The target was an ArsR family transcriptional regulator from a Phycisphaerae bacterium, and the starting design was an antibody Fv resting against its strands, loops and helices.

Target: MTTKARAKPSLPDEVFSKIAPVLRVLGHPDRLRIVDLLLREDVTVADVAERLDLAPNAVSQHLSGMAAHSIVRRHRDGRRVYYRVVHPVAKSLLQCMYRNAPRGRRR

Starting design: VH: QVQLQQPGAELVKPGASVKLSCKASGYTFTDYFMNWVKQRPGQGLEWIGNVVPEDGDTNYNEKFKNKATLTVDTSSSTAYMQLSSLTSDDSAFYYCVRRNDGNLDYWGQGTLVTVSA VL: EIVMTQAAPSVPVTPGESVSISCRSSKSLRHLKGDYSLNWFLQRPGQSPQLLIYRASNRASGVPDRFSGSGSETAFTLRTSRVEAEDVGVYYCMQSLQKPLTFGSGTKLELK

A model of the two together, with the target as the first chain:
């Protein structure tokens, strides 16, 4: 008598409606680059702009768009203001991308 | 003047947990990240992680992610670190350290945790 | 993670001499042009560490001007001129560029 394969339960419908906008917002190469940098380093808008060779205004617009979906949050550290990645899905997405990157980045 | 007050010592049994405190004064507690650093006697320094007092967000050194839990109580300007499942490897000085613009500028005096049967 | 190396575990010195302590990182600590996320601390016997130098070359408040820091990219040096008895202790470098923050193993400054 063979054991029937066990189906995984579906995610609740509200998970799909809540997460899809987050993934859409992250669906921009520069936003992914910004999130990757923020996960490794505490950086200001000016730092991000210089490191990624982006205009400071463009960086601010990307961060504002991601903040509107609770992907990042600004925090004060003395006189500097940093953005930190706070959304669990964004953190997990970047980890998944890292694990599946071409040779040299996977390991 | 900036001060970070820590109890001097804690004696604990293997397998137990301990919650270390760090009371801040002389500055606006919520404007600065609070860091924790481990130093075994006669050994070097290891960064454990930090907590953002404004909202409790944390970052951990992966080495300590299953050992340490960082929290804050902003009403008392106090940071806490709980160390769990204590072993002799956890016997060390533990410092709280204020971060200011990326710099670890003020250090507490440290709490010596001794894990002994 | 970024590995910090202090090759000399101790440096003997006579009071009044100048001394240099070296620190190397496994990757560049450049944050911005001319700005390196490298810090130096002194831990005197029985005390907690004290910040001496931040961003490679800036003295922290209250640190005597006989201490100076220099270096770039992956190689950094702490110098102290006219060593005094209060300068005895262990000197640590630390990188604050990337998480996790990492320290060198320390260099003990000892009087001969």
């Amino acid at each position: 008598m063979t054991t029937k394969a066990r189906a995984k339960p579906s995610l609740p419908d509200e998970v799909f409606s809540k997460i899809a906008p987050v993934l859409r917002v992250l669906g921009h190469p520069d936003r992914l680059r910004i999130v990757d940098l923020l996960l490794r380093e505490d950086v200001t808008v000016a730092d991000v702009a210089e490191r990624l060779d982006l205009a400071p205004n463009a960086v601010s617009q990307h961060l504002s768009g991601m903040a509107a979906h609770s992907i990042v949050r600004r925090h004060r550290d003395g006189r500097r203001v940093y953005y930190r990645v706070v959304h669990p899905v964004a953190k997990s997405l970047l980890q998944c991308m890292y694990r599946n990157a071409p040779r040299g980045r996977r390991r | 003047q900036v001060q970070l007050q820590q109890p001097g010592a804690e004696l604990v049994k293997p397998g137990a947990s301990v919650k270390l405190s760090c009371k801040a004064s002389g500055y606006t507690f919520t404007d600065y990240f609070m860091n924790w650093v481990k130093q075994r006697p006669g050994q070097g320094l290891e960064w454990i992680g930090n907590v953002v007092p404004e909202d409790g967000d944390t970052n951990y050194n992966e080495k300590f992610k299953n050992k340490a839990t960082l929290t804050v109580d902003t009403s008392s300007s106090t940071a806490y670190m709980q160390l769990s499942s204590l072993t002799s490897d956890d016997s060390a000085f533990y410092y709280c350290v204020r971060r200011n613009d990326g710099n670890l500028d003020y250090w507490g005096q440290g709490t010596l945790v001794t894990v002994s049967a | 993670e970024i590995v910090m190396t202090q090759a000399a575990p101790s440096v003997p010195v006579t009071p009044g001499e100048s001394v240099s302590i070296s620190c190397r990182s496994s990757k560049s600590l450049r944050h911005l042009k001319g700005d390196y996320s490298l810090n130096w601390f002194l831990q005197r016997p029985g005390q907690s560490p004290q910040l001496l130098i931040y961003r490679a070359s800036n003295r922290a408040s209250g640190v005597p001007d006989r201490f100076s820091g220099s270096g770039s990219e992956t190689a950094f040096t702490l110098r102290t001129s006219r060593v005094e008895a209060e300068d005895v202790g262990v000197y640590y470098c630390m990188q604050s560029l990337q998480k996790p923050l990492t320290f060198g193993s320390g260099t003990k400054l000892e009087l001969k």

The heavy chain covered the target from R73 to R84, with heavy R99 forming salt bridges to D42 and D77. The light chain faced a largely acidic patch comprising E41, D42, D47 and E50. Numbering is sequential along each chain, and residues not labelled heavy or light belong to the target.

All structures and binding effects were predicted by computation, and none was measured. Each variant was built on and compared with the running best, and swaps were kept only where stated.

## Variant 1

Light L32→V + light K99→R was predicted to bind better and became the running best. The arginine preserved the salt bridge to D42 and added hydrogen bonds to the backbone of L38 and L39, while the valine touched D47 as well as E50. Arginine's extra donors plausibly helped, although neither swap was tested alone.

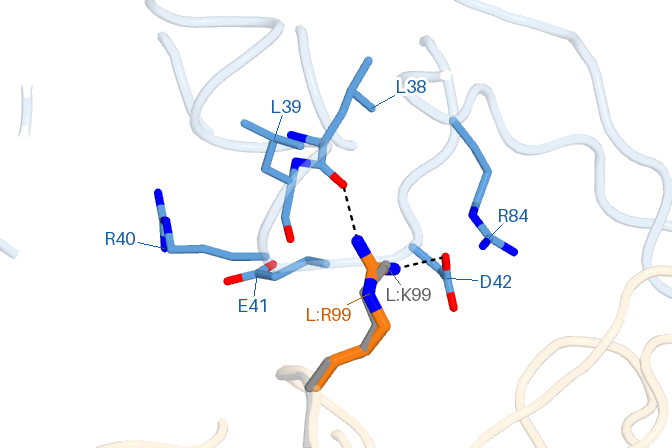
Light K99→R near L38, L39 and D42, with the old side chain gray, the new one orange and target residues blue. The close-ups each come from a single predicted structure, whose polar contacts are dashed; some don't hold up in repeat predictions, and the text doesn't count them.

## Variant 2

With heavy Y32→H, computed binding went up, and the swap was carried forward. Tyrosine had rested against G78, whereas histidine only grazed R76, D77 and G78. Heavy E54 gained a hydrogen bond to the R76 backbone, but the histidine's own contacts did not explain the improvement.

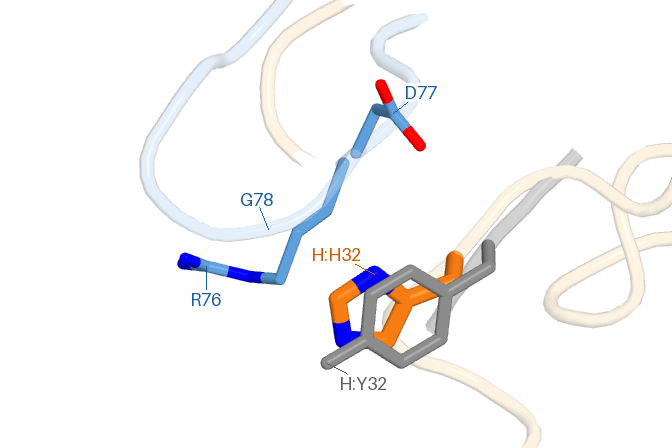
Heavy Y32→H beside R76, D77 and G78.

## Variant 3

Heavy G102→P + light L97→F was predicted to be very damaging. The glycine in CDR-H3 had hydrogen-bonded to D77 through its backbone, while proline, which is rigid and lacks an amide hydrogen, made no lasting contact. Phenylalanine lay against E41 as leucine had, making proline the likelier cause.

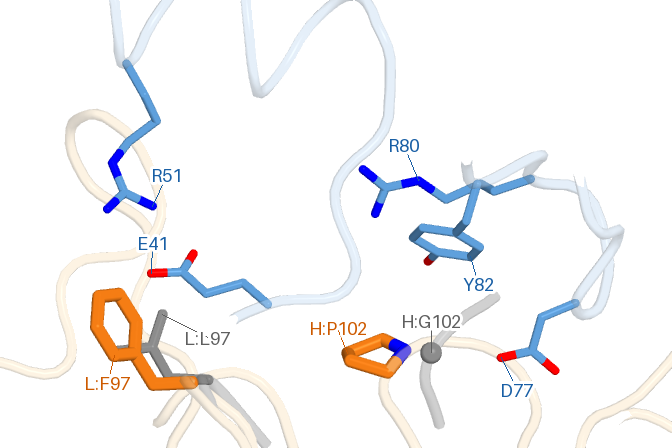
Heavy G102→P + light L97→F with E41, D77 and R80.

## Variant 4

The modelled interaction got weaker with heavy N100→I + heavy G102→K. Isoleucine, like the asparagine before it, scarcely reached the target. Lysine bonded to the D42 backbone, but the glycine's bond to D77 disappeared, possibly a poor exchange.

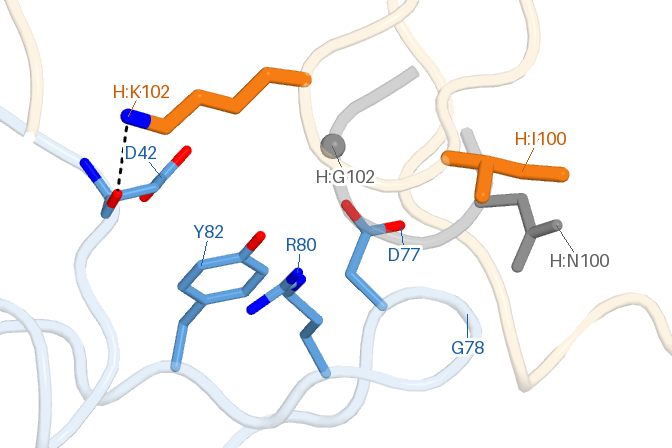
Heavy N100→I + heavy G102→K near D42, D77 and G78.

## Variant 5

Heavy R99→L + light R99→K had a negative predicted effect. Leucine stayed against D77 but could not form the salt bridges to D42 and D77, and lysine gave up the backbone bonds to L38 and L39. Either loss of polar contacts could have contributed.

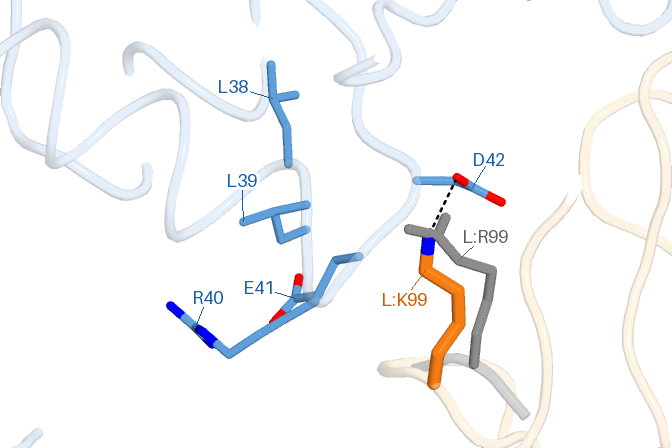
Light R99→K alongside target residues L38 to D42.

## Variant 6

Heavy R99→Y + light H31→K was predicted to be advantageous, and both swaps entered the running best. Tyrosine replaced two salt bridges with a hydrogen bond to D42 while remaining against D77, so a positive charge there appeared dispensable. The lysine in CDR-L1 traded histidine's hydrogen bond to D47 for one to the D42 backbone, and its charge may have suited this acidic patch. Heavy F33 and heavy N50 also gained contacts with R84.

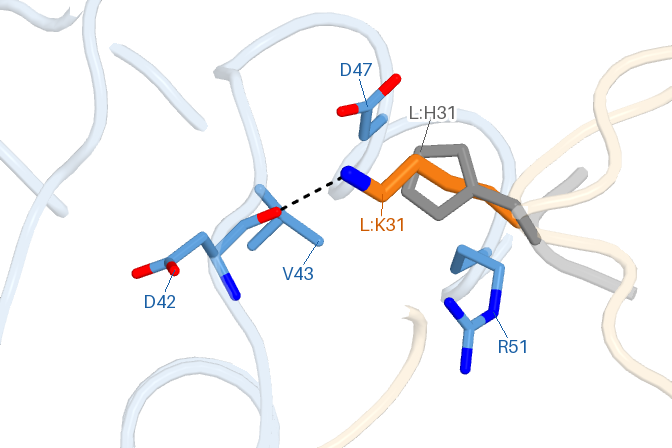
Light H31→K among D42, D47 and R51.

## Variant 7

Computed binding went down with heavy F33→G + heavy N50→Q. The phenyl ring in CDR-H1 had nestled among H75, D77, Y82 and R84, and glycine retained only the backbone bond to D77. Glutamine lost the asparagine's hydrogen bond to R84, so both swaps reduced contact with the target's strands.

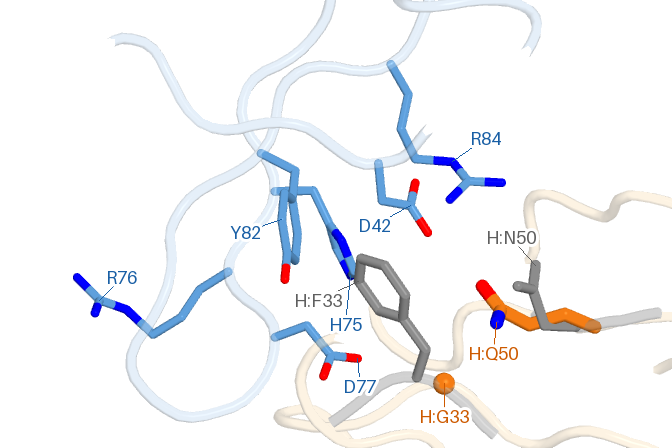
Heavy F33→G + heavy N50→Q facing H75, D77, Y82 and R84.

## Variant 8

Heavy H32→V + light R30→L was predicted to bind worse. Valine skimmed D77 and G78 much as histidine had, and leucine lost only a glancing contact with R51. The cost may have been indirect, since heavy Y99 lost its contacts with D42 and D77, and heavy D101 its salt bridge to R80.

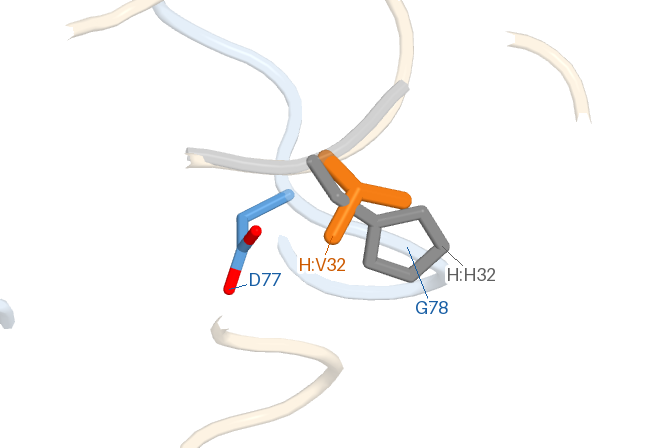
Heavy H32→V next to D77 and G78.

## Variant 9

Heavy D101→I made the modelled interaction much weaker. Isoleucine maintained the backbone bond to D77 and the packing against R80, but lost the salt bridge to R80 and the hydrogen bond to Y82. This single swap suggested that the carboxylate supplied something that hydrophobic contact could not replace.

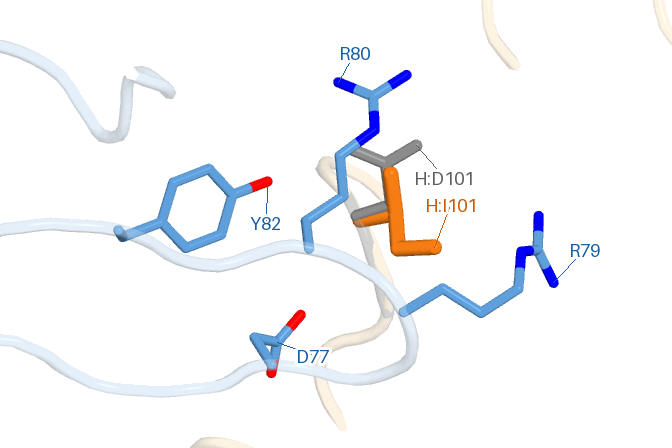
Heavy D101→I with D77, R80 and Y82.

## Variant 10

Heavy Y99→Q + light R99→K was predicted to be tolerated, without displacing the running best. Glutamine hydrogen-bonded to D77 instead of D42. Lysine lost the bonds to L38 and L39 but still paired with D42. Heavy D101 also exchanged its bonds to R80 and Y82 for backbone contacts, which may have compensated.

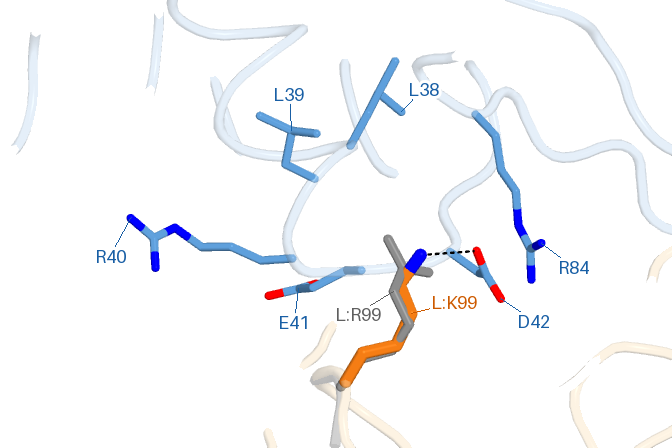
Light R99→K near L38, L39, D42 and R84.

## Variant 11

The predicted effect of heavy D57→Q + heavy D101→W was negative. Removing the two acids eliminated the salt bridges to R84 and R80, along with the hydrogen bond to Y82. Glutamine reached V86 and tryptophan still leaned on R80, but this packing apparently fell short of the charge pairing.

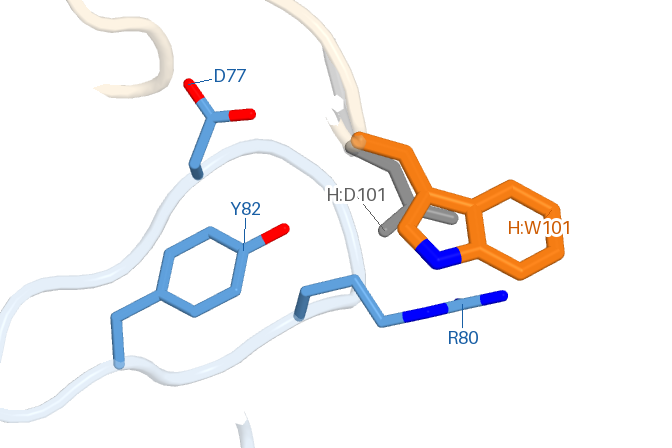
Heavy D101→W beside D77, R80 and Y82.

## Variant 12

Computed binding fell sharply with heavy V52→W + light K31→R. Tryptophan met H75 and R84 as valine had, but heavy F33 lost its packing against H75 and its backbone bond to D77, perhaps through crowding. Arginine gained a salt bridge to D47 and a hydrogen bond to Y82, yet abandoned D42 and R51 and approached the positively charged R80.

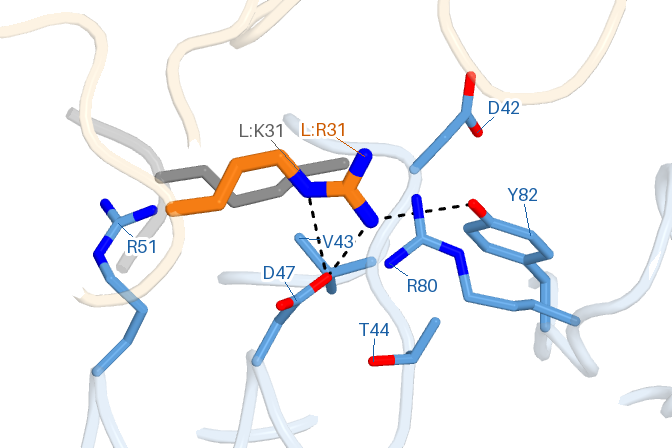
Light K31→R among D42, D47, R51, R80 and Y82.

## Variant 13

Heavy E54→H + heavy D101→I was predicted to bind far worse. Histidine lost the glutamate's faint contacts with H75 and R76, and isoleucine again removed the polar links to R80 and Y82. Because the isoleucine swap had caused a large drop alone, it could account for this result.

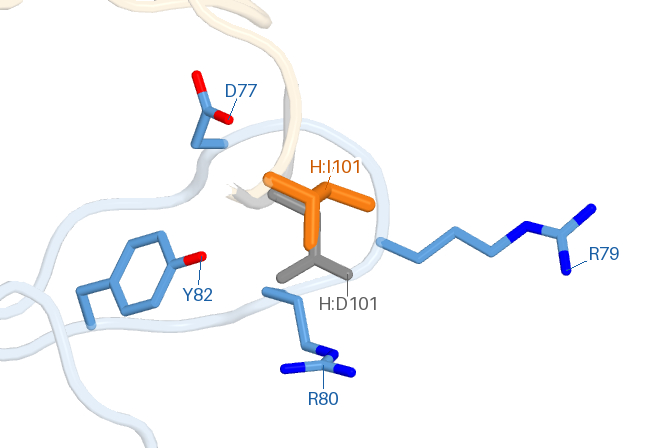
Heavy D101→I near D77, R79, R80 and Y82.

## Variant 14

Heavy D57→R + heavy D101→T weakened the modelled interaction. The charge reversal in CDR-H2 broke the salt bridge to R84 and placed arginine near R73, where repulsion was likely. Threonine, although polar, reproduced neither the aspartate's salt bridge to R80 nor its hydrogen bond to Y82.

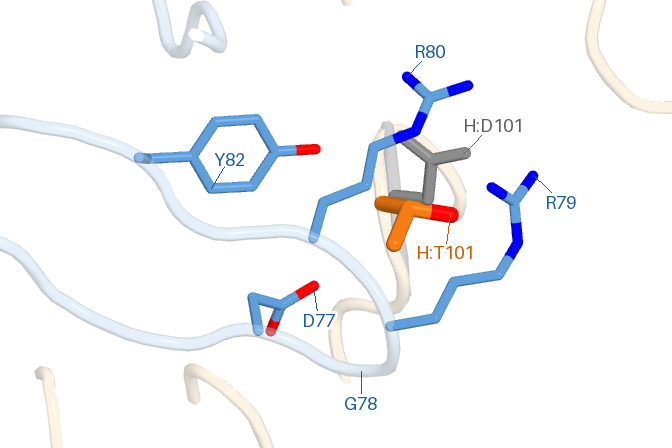
Heavy D101→T with target residues D77 to R80 and Y82.

## Variant 15

Computed binding was essentially unchanged by heavy Y99→N + light V32→T, and the running best stayed in place. Asparagine hydrogen-bonded to D77 rather than D42, as glutamine had done. Threonine, similar in shape to valine, preserved the contacts with D47 and E50 on the target's helix.

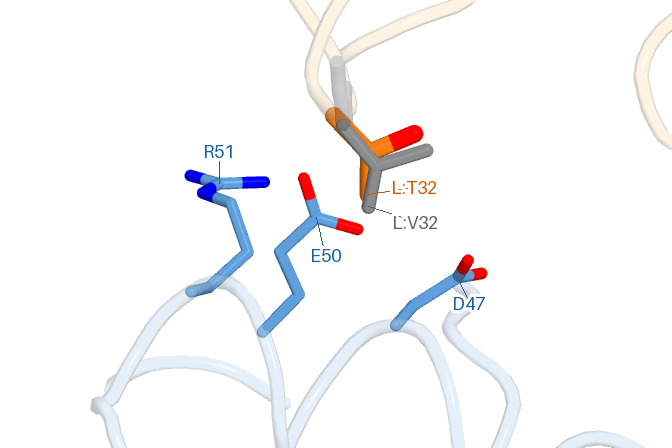
Light V32→T facing D47, E50 and R51.

## Variant 16

Heavy F33→M + light R99→K was predicted to be damaging. Methionine kept the backbone bond to D77 but none of the ring's packing, while lysine lost contact with L38, L39 and E41. The same lysine swap had been tolerated in variant 10, which pointed tentatively to the missing ring.

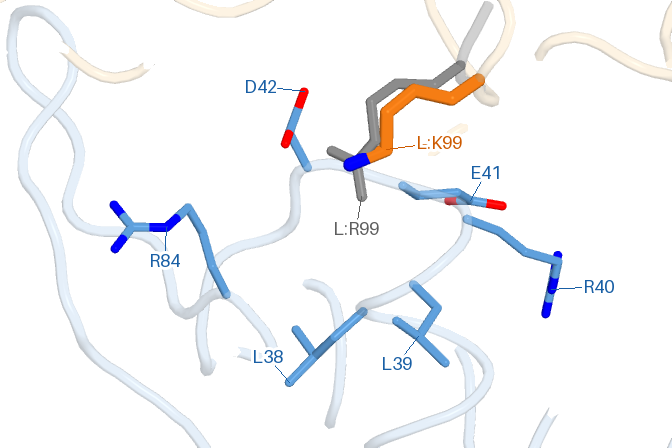
Light R99→K beside target residues L38 to D42 and R84.

## Variant 17

Heavy F33→A had a strongly negative predicted effect. Alanine retained the backbone bond to D77 but lost all the side-chain packing, and heavy N50, heavy V52 and heavy D55 each lost a contact with R84 or H75. The ring therefore seemed both to cover the target's strands and to support the neighbouring CDR-H2. The contacts did not explain why the glycine-containing variant 7 had suffered less.

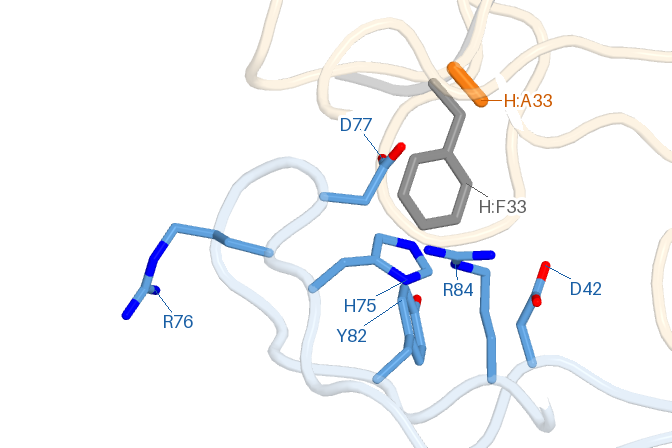
Heavy F33→A among H75, D77, Y82 and R84.

## Variant 18

With light K31→D + light V32→R, the design was predicted to bind worse. Aspartate lost the lysine's contacts with D42, D47 and R51, consistent with repulsion from the acidic patch. Arginine added a salt bridge to D47 and touched A46, but heavy Y99 lost its bond to D42, and heavy D101 its bonds to R80 and Y82.

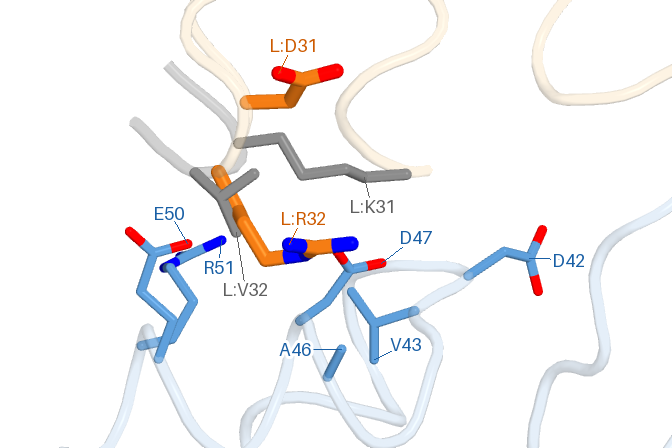
Light K31→D + light V32→R near D42, A46, D47, E50 and R51.

## Final design and target preferences

Variant 6 was the overall best and was predicted to bind far better than the start, with a confidently modelled interface. It carried heavy Y32→H + heavy R99→Y + light H31→K + light L32→V + light K99→R.

Final design: VH: QVQLQQPGAELVKPGASVKLSCKASGYTFTDHFMNWVKQRPGQGLEWIGNVVPEDGDTNYNEKFKNKATLTVDTSSSTAYMQLSSLTSDDSAFYYCVRYNDGNLDYWGQGTLVTVSA VL: EIVMTQAAPSVPVTPGESVSISCRSSKSLRKVKGDYSLNWFLQRPGQSPQLLIYRASNRASGVPDRFSGSGSETAFTLRTSRVEAEDVGVYYCMQSLQRPLTFGSGTKLELK

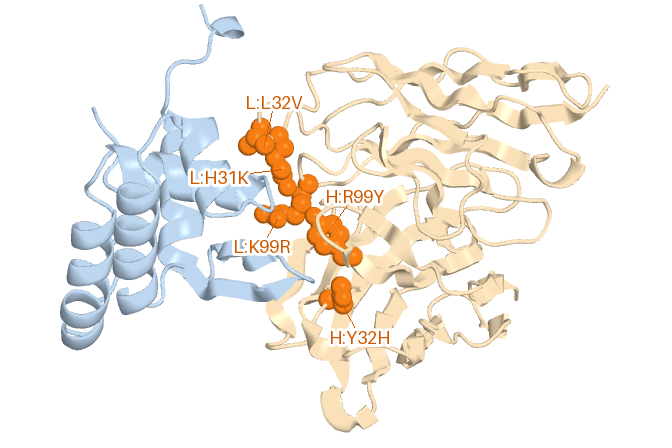
The final complex, with the target pale blue, the binder pale orange and side chains that differ from the start as orange spheres.

On the target's basic strands, the predictions favored an aromatic ring flanked by acids. Single swaps gave the clearest support to heavy F33, lying across H75, D77, Y82 and R84, and to heavy D101, engaging R80 and Y82. Heavy D55 and heavy D57 added salt bridges to R73 and R84, and histidine was preferred to tyrosine at heavy position 32 despite making little contact.

On the acidic patch, paired swaps suggested a preference for lysine at light position 31, a small branched residue at light position 32 and, less firmly, arginine at light position 99. Heavy position 99 accommodated several neutral side chains able to hydrogen-bond to D42 or D77. The predictions disfavored removing the heavy F33 ring or the heavy D101 carboxylate and, with less certainty, adding bulk at heavy V52 or reversing the charge of heavy D57 or light K31.